Client: My target is a cyclic nucleotide-binding domain-containing protein from Pseudomonadota: MRAPFLTTEILRDAPRQSFQAGDRVILCGQPTDRAYLVSKGSLINVSTRQVWKAGEVVSLTGFLALEEYIHDIEAVADTTTVLIQRSLFRMASDRENRMTWPLSVCLASAATAVIAS

The starting minibinder is: MSLSSHYTLEIGFLFFDDDGNITVTLYLYDKNGELSRKYEGIAYKDGDDYKAEFKLIYKKDEKLSKKEEKKIEKIVEKAKEKFVKQIKKDNQ

Predicted structure:
């Protein structure tokens, strides 16, 4: 899942966090107040086995649709992520088009609801 | 319920093209986290209405029963319907 509007300039001051293989990166129940962009390495959803690699936003659909992450995410290899506050993510997407954020949230919510029902 | 636990539907980046159409990629993952299908979606204004098309652009080489195929198509179609409904609501 790529978000090209998250440029180096926009992310310049965003915190980075490093993990060793096997570390839990995101815990079920954790607030979706920040997104995780993989800059190096890879992460896996322990339950669904989905993998995210460099350039991808981890669990983008859950981040957009839910108030809390609903799966544990683990580092498969030594991994570095950029932590992106929700407000920064929205501001960056709004520069692309003001409708990008609300429509992305809507589609993510639809995808989540269809699977749950 | 058990059938829905076999798939995960994820969205990619949404963007607007030069004509004002909305484009998006949808990803359907199976119970093993493997990509089963990938769709390229476009939503566009047609007169006073909005239409959306989700075109299958990747399908995993696997044997699926007719029932499984229909389940997948229902999941994607329902997501499309909700998406179009929200686009119409936001533009009225």
């Amino acid at each position: 899942m790529r978000a090209p509007f998250l440029t180096t300039e926009i992310l310049r001051d965003a915190p980075r966090q490093s993990f060793q293989a096997g570390d839990r990166v995101i815990l079920c129940g954790q607030p979706t107040d920040r997104a995780y962009l993989v800059s190096k390495g890879s992460l896996i959803n322990v339950s669904t086995r989905q993998v995210w690699k460099a350039g991808e936003v981890v669990s983008l659909t859950g981040f957009l649709a839910l108030e809390e992450y609903i799966h544990d995410i683990e580092a498969v290899a030594d991994t570095t992520t950029v932590l992106i506050q929700r407000s920064l993510f929205r501001m960056a997407s709004d520069r692309e088009n003001r409708m990008t954020w609300p429509l992305s949230v809507c589609l993510a919510s639809a995808a989540t609801a269809v699977i749950a029902s | 319920m058990s059938l829905s636990s076999h798939y995960t539907l994820e969205i990619g980046f949404l963007f607007f093209d030069d004509d004002g159409n909305i484009t998006v990629t949808l990803y359907l993952y199976d119970k093993n986290g493997e990509l089963s299908r990938k769709y390229e979606g476009i939503a566009y204004k047609d007169g006073d209405d909005y239409k959306a098309e989700f075109k299958l652009i990747y399908k995993k080489d696997e044997k699926l029963s007719k029932k499984e195929e229909k389940k997948i198509e229902k999941i994607v179609e329902k997501a499309k319907e909700k998406f179009v409904k929200q686009i119409k609501k936001d533009n009225q």

How does it sit?

Consultant: Mainly along the target's helix from Met99 to Ile115. The binder's strands contribute Leu9, Ile11, Leu14 and Phe16, while its helix lies against the same stretch from Ile75 to Asp90. Binder Glu10 and Gly33 hydrogen-bond to target Thr61 and Thr48, respectively. All structures and binding effects here are inferred by computation, not observed.

Client: What happens with L14P and K71R together?

Consultant: Binder Leu14, on the second strand, contacts target Leu103 and Ser104; binder Lys71, on the helix, has no steady partner. The pair is predicted to improve binding and becomes the current lead. Pro14 meets target Thr100 and Leu103, neighboring binder Phe13 reaches target Ser104, and Arg71 stays unengaged. Proline may reshape the adjoining loop, but neither edit is tested alone.

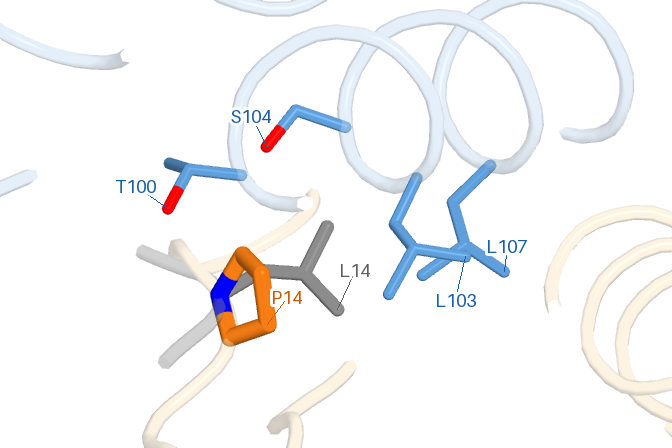
L14P beside target Thr100, Leu103, Ser104 and Leu107, with the old side chain gray, the new one orange and target residues blue. Throughout, dashed lines are the polar contacts of just the one model drawn; the text counts only contacts that most of the models share.

Client: And I87Y?

Consultant: Ile87, on the binder's helix, rests against target Met99 and Leu103. Predicted affinity decreases. Tyrosine only grazes Leu103, suggesting that its larger, polar-tipped ring fits this nonpolar patch poorly.

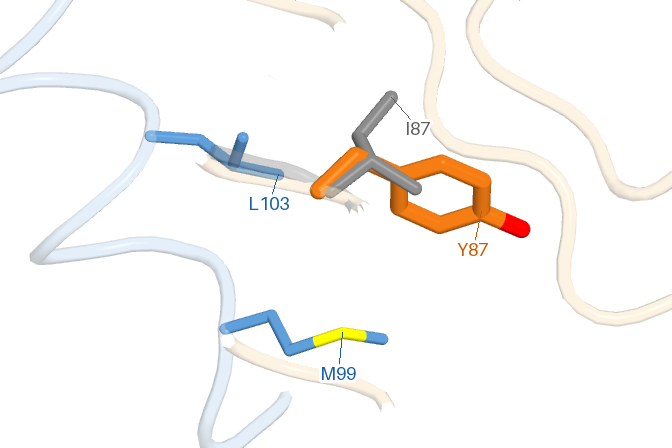
I87Y with target Met99 and Leu103.

Client: What about G12W?

Consultant: Gly12 sits in a binder loop without lasting target contact. The edit is computed to be unfavorable. Tryptophan reaches target Met1 and Arg2, but binder Glu10, Ile11 and Phe16 all lose contacts, so the bulk may distort the loop.

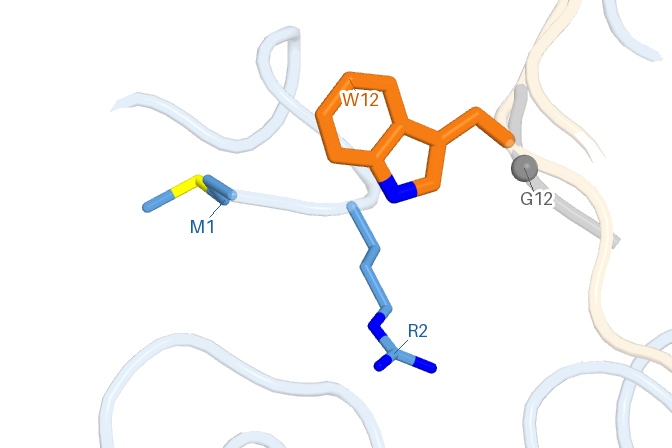
G12W with target Met1 and Arg2.

Client: How does L3F fare?

Consultant: Leu3, near the binder's N terminus, has no stable partner on the target. Predicted affinity is about the same, so the edit is left out. Phenylalanine finds no partner either, which probably explains it.

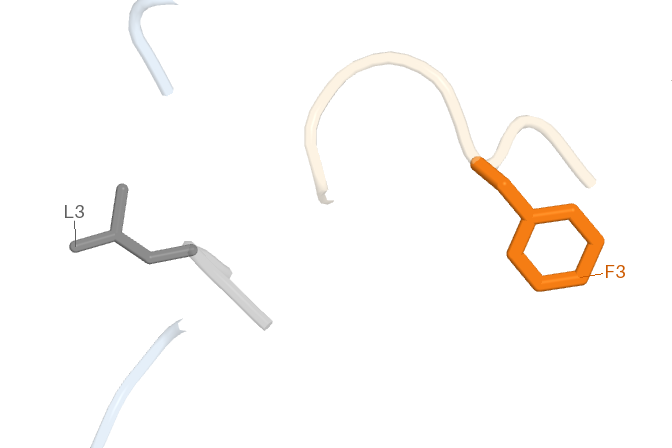
L3F, with the old binder overlaid on the new pose and no target residue close enough to draw.

Client: And K31R?

Consultant: Lys31, in a binder loop, brushes target Thr48. The modelled interface is essentially unchanged, and the current lead stands. Arginine keeps the charge and only skims target Thr48 and Arg49, apparently too lightly to matter.

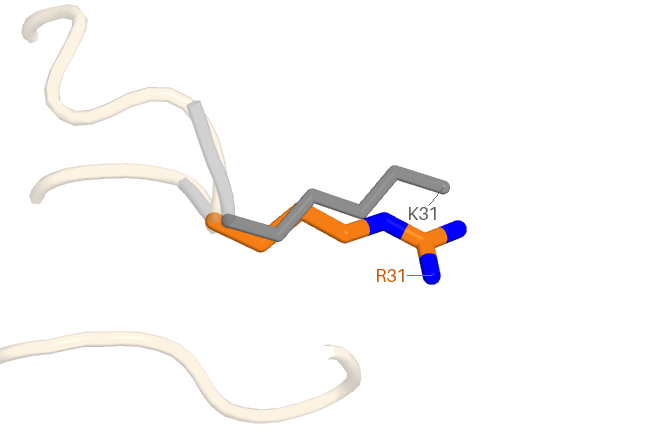
K31R, with no target residue near enough to show.

Client: What does G12I do?

Consultant: It replaces the same unengaged loop glycine, and is predicted to impair binding. Isoleucine makes no steady contact, while binder Glu10 trades its hydrogen bond to target Thr61 for one to Gln50. Taken with tryptophan, this suggests the loop needs glycine's small size or backbone freedom.

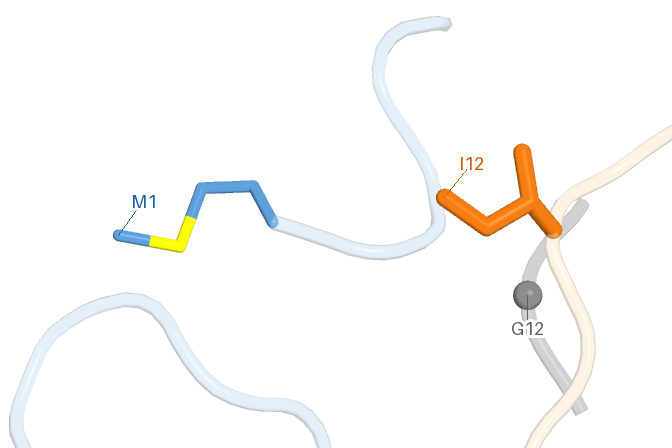
G12I with target Met1.

Client: How about T8R with F13L?

Consultant: Thr8, on the binder's first strand, lightly touches target Thr48, Gln50 and Ile115. Binder loop residue Phe13 nestles among target Ala3, Phe5, Leu60, Phe89 and Ser104. The variant is computed to be roughly neutral and is not kept. Arg8 contacts target Thr48 and hydrogen-bonds to Gln50, while Leu13 retains only target Ala3, Phe5 and Leu60. A gain may offset a loss, though the effects cannot be separated.

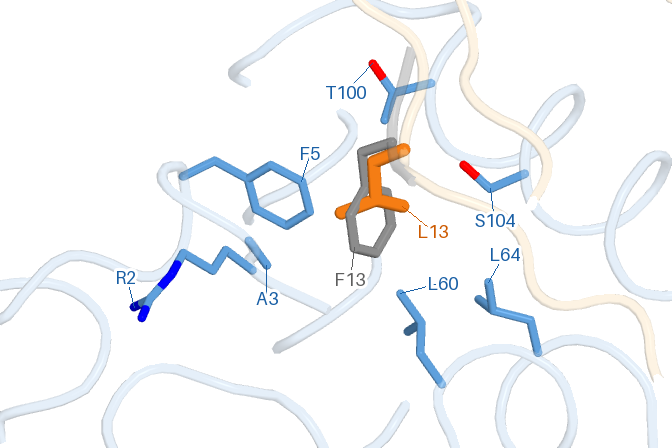
F13L among target residues including Ala3, Phe5, Leu60 and Ser104.

Client: What about F16L?

Consultant: Phe16, on the binder's second strand, lies across target Asn97, Met99, Thr100 and Leu103. This variant is less likely to bind, by the model. Leucine reaches only Asn97, so hydrophobicity without the ring's breadth seems insufficient.

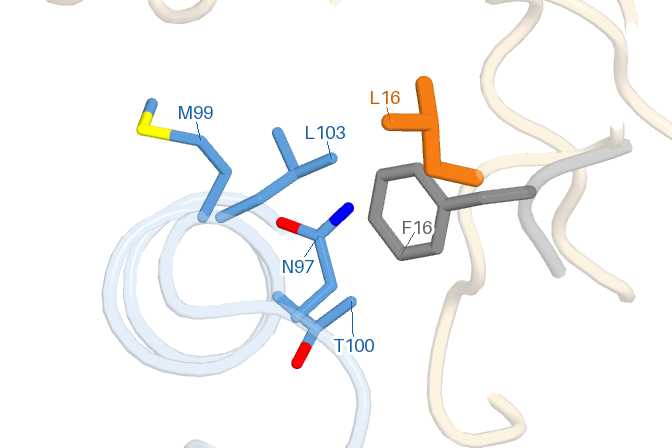
F16L with target Asn97, Met99, Thr100 and Leu103.

Client: And F16D?

Consultant: Aspartate replaces the ring covering that same patch. Predicted affinity decreases sharply. The binder cannot be placed reliably, so there are no contacts to interpret, but a short, charged side chain plausibly suits this largely nonpolar surface badly.

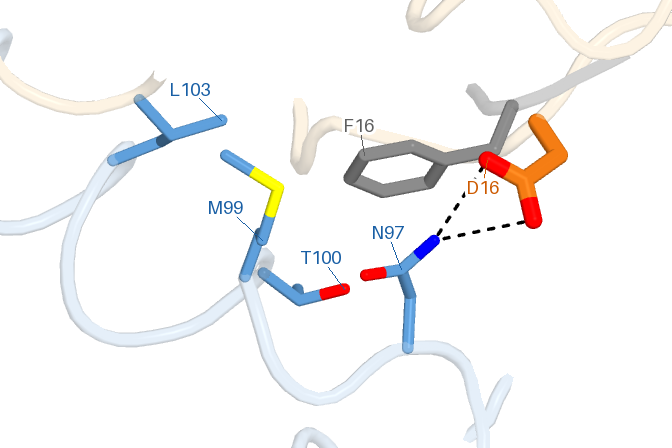
F16D with target Asn97, Met99, Thr100 and Leu103.

Client: What happens with D90L?

Consultant: Asp90, near the end of the binder's helix, touches target Met99 and Pro102 and hydrogen-bonds through its backbone to target Arg98. The modelled interface improves greatly, making this variant the current lead. Leucine contacts target Met99, Pro102 and now Leu103. It probably helps by covering hydrophobic surface without the cost of stripping water from a charge. Elsewhere, binder Glu10 gains a salt bridge to target Arg2.

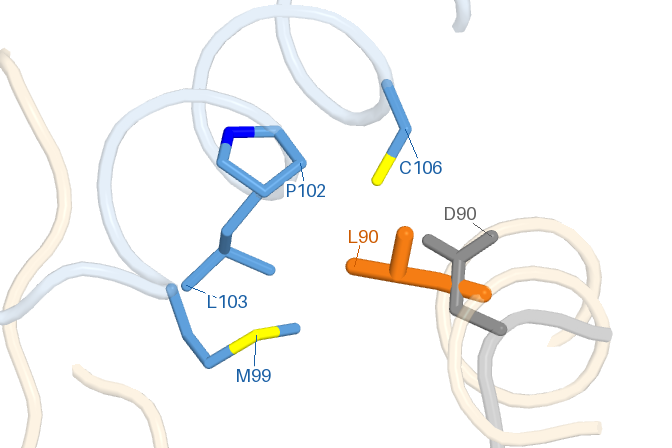
D90L with target Met99, Pro102, Leu103 and Cys106, the old binder overlaid on the new pose.

Client: How does F15L fare?

Consultant: Phe15, on the binder's second strand, only grazes target Thr100. The edit is computed to be strongly unfavorable. Leucine has no steady contact, and binder Phe16 loses target Thr100. The contacts hardly explain so large an effect; perhaps Phe15 supports the binder's own fold.

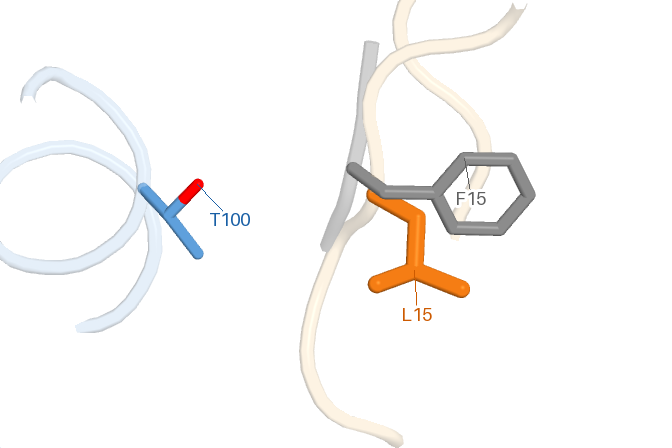
F15L with target Thr100.

Client: And F16T?

Consultant: In the current lead, Phe16 still spans target Asn97, Met99, Thr100 and Leu103. The modelled interface deteriorates severely. Threonine keeps only Asn97, and is likely too small and polar to cover the patch.

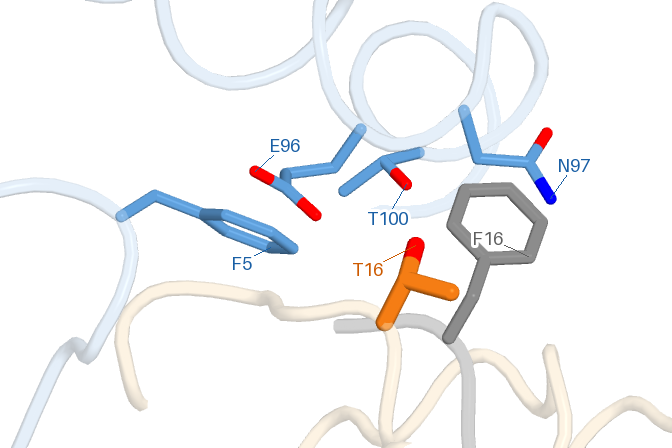
F16T with target Phe5, Glu96, Asn97 and Thr100, the old binder overlaid on the new pose.

Client: What about I11T with Y27L?

Consultant: Ile11, on the binder's first strand, contacts target Leu107 and Ala108, and its backbone hydrogen-bonds to target Thr61. Tyr27, on the third strand, touches target Arg2. Together the edits are predicted to impair binding. Thr11 retains only target Leu107, Leu27 meets target Met1, and binder Glu10 loses its salt bridge. Reduced nonpolar contact at position 11 is a plausible cause, but either edit could be responsible.

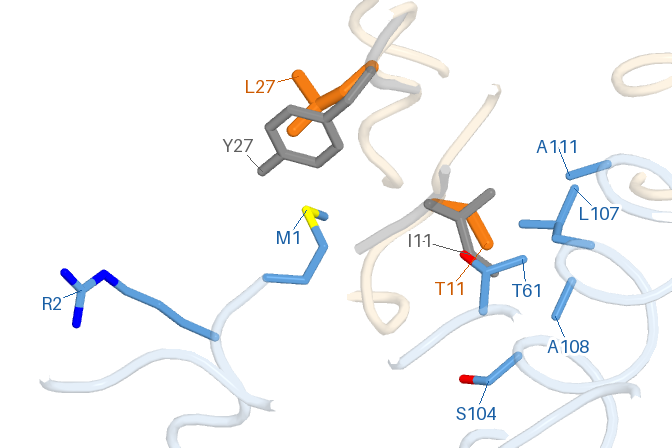
I11T and Y27L with target residues including Met1, Arg2, Thr61, Leu107 and Ala108.

Client: What does A79I do?

Consultant: Ala79, on the binder's helix, just reaches target Val114. Predicted affinity increases, and this variant becomes the current lead. Isoleucine settles against target Ala110 and Ala111, probably filling space left over those small side chains.

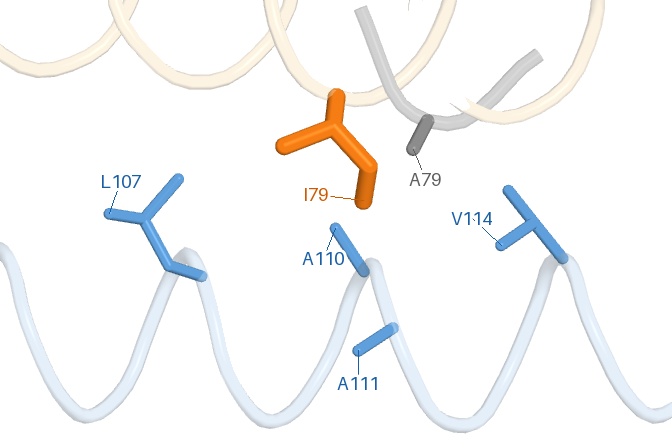
A79I with target Leu107, Ala110, Ala111 and Val114.

Client: And K31E?

Consultant: Binder Lys31 makes glancing contact with target Thr48 and Arg49. The variant is about as likely to bind, by the model, so lysine stays. Glutamate skims the same residues. With arginine also making little difference, charge seems unimportant here.

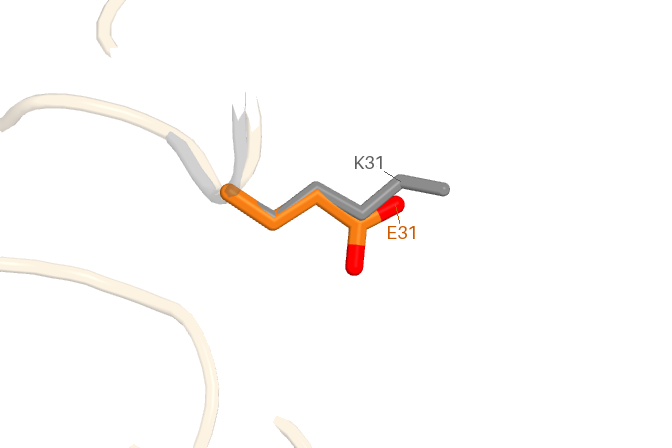
K31E, with no target residue close enough to draw.

Client: How about F16H?

Consultant: Binder Phe16 again starts against target Asn97, Met99, Thr100 and Leu103. The edit is computed to be unfavorable. Histidine holds Asn97 and Met99 but loses the others. As with the other replacements, a smaller side chain apparently cannot match phenylalanine's broad nonpolar face.

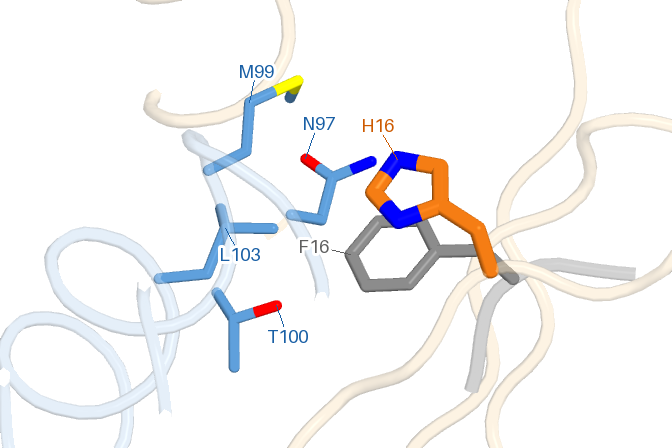
F16H with target Asn97, Met99, Thr100 and Leu103.

Client: Which design comes out best overall?

Consultant: The one carrying L14P, K71R, A79I and D90L: MSLSSHYTLEIGFPFFDDDGNITVTLYLYDKNGELSRKYEGIAYKDGDDYKAEFKLIYKKDEKLSKKEEKRIEKIVEKIKEKFVKQIKKLNQ

Its interface is predicted with confidence, and by the model it is far more likely to bind than the starting design.

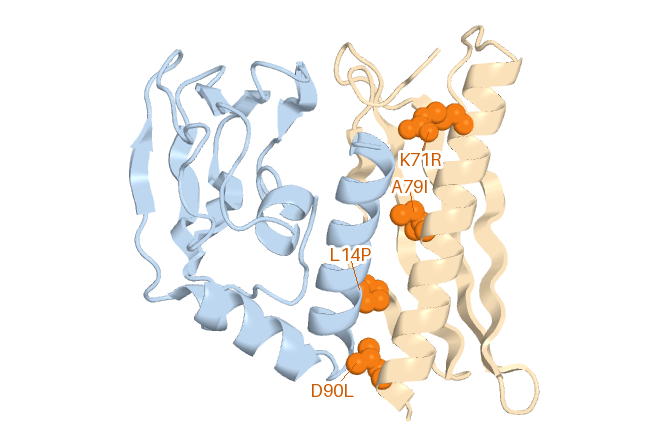
The final complex, with the target pale blue, the binder pale orange and side chains that differ from the start as orange spheres.

Client: So what does this target want from a binder?

Consultant: The predictions favor well-fitted nonpolar side chains along its Met99 to Ile115 helix. Around target Met99 and Leu103, they prefer phenylalanine at binder position 16, isoleucine over tyrosine at 87, and leucine over aspartate at 90. Farther along, binder Ile11 and Phe83 cover target Leu107, and binder Ile79 suits target Ala110 and Ala111. Binder Phe13 occupies a hydrophobic cluster around target Phe5 and Leu60, while binder Glu10 and Gly33 supply hydrogen bonds. Pro14 and Arg71 are supported only as a pair, with Arg71 hydrogen-bonding to the backbone of target Ser117 in the final design.

The predictions also favor keeping binder Gly12 and Phe15, although they make little direct contact, and are indifferent to the edits tried at positions 3 and 31. They argue against bulk at 12, leucine at 15, and smaller side chains at 16, especially short polar or charged ones.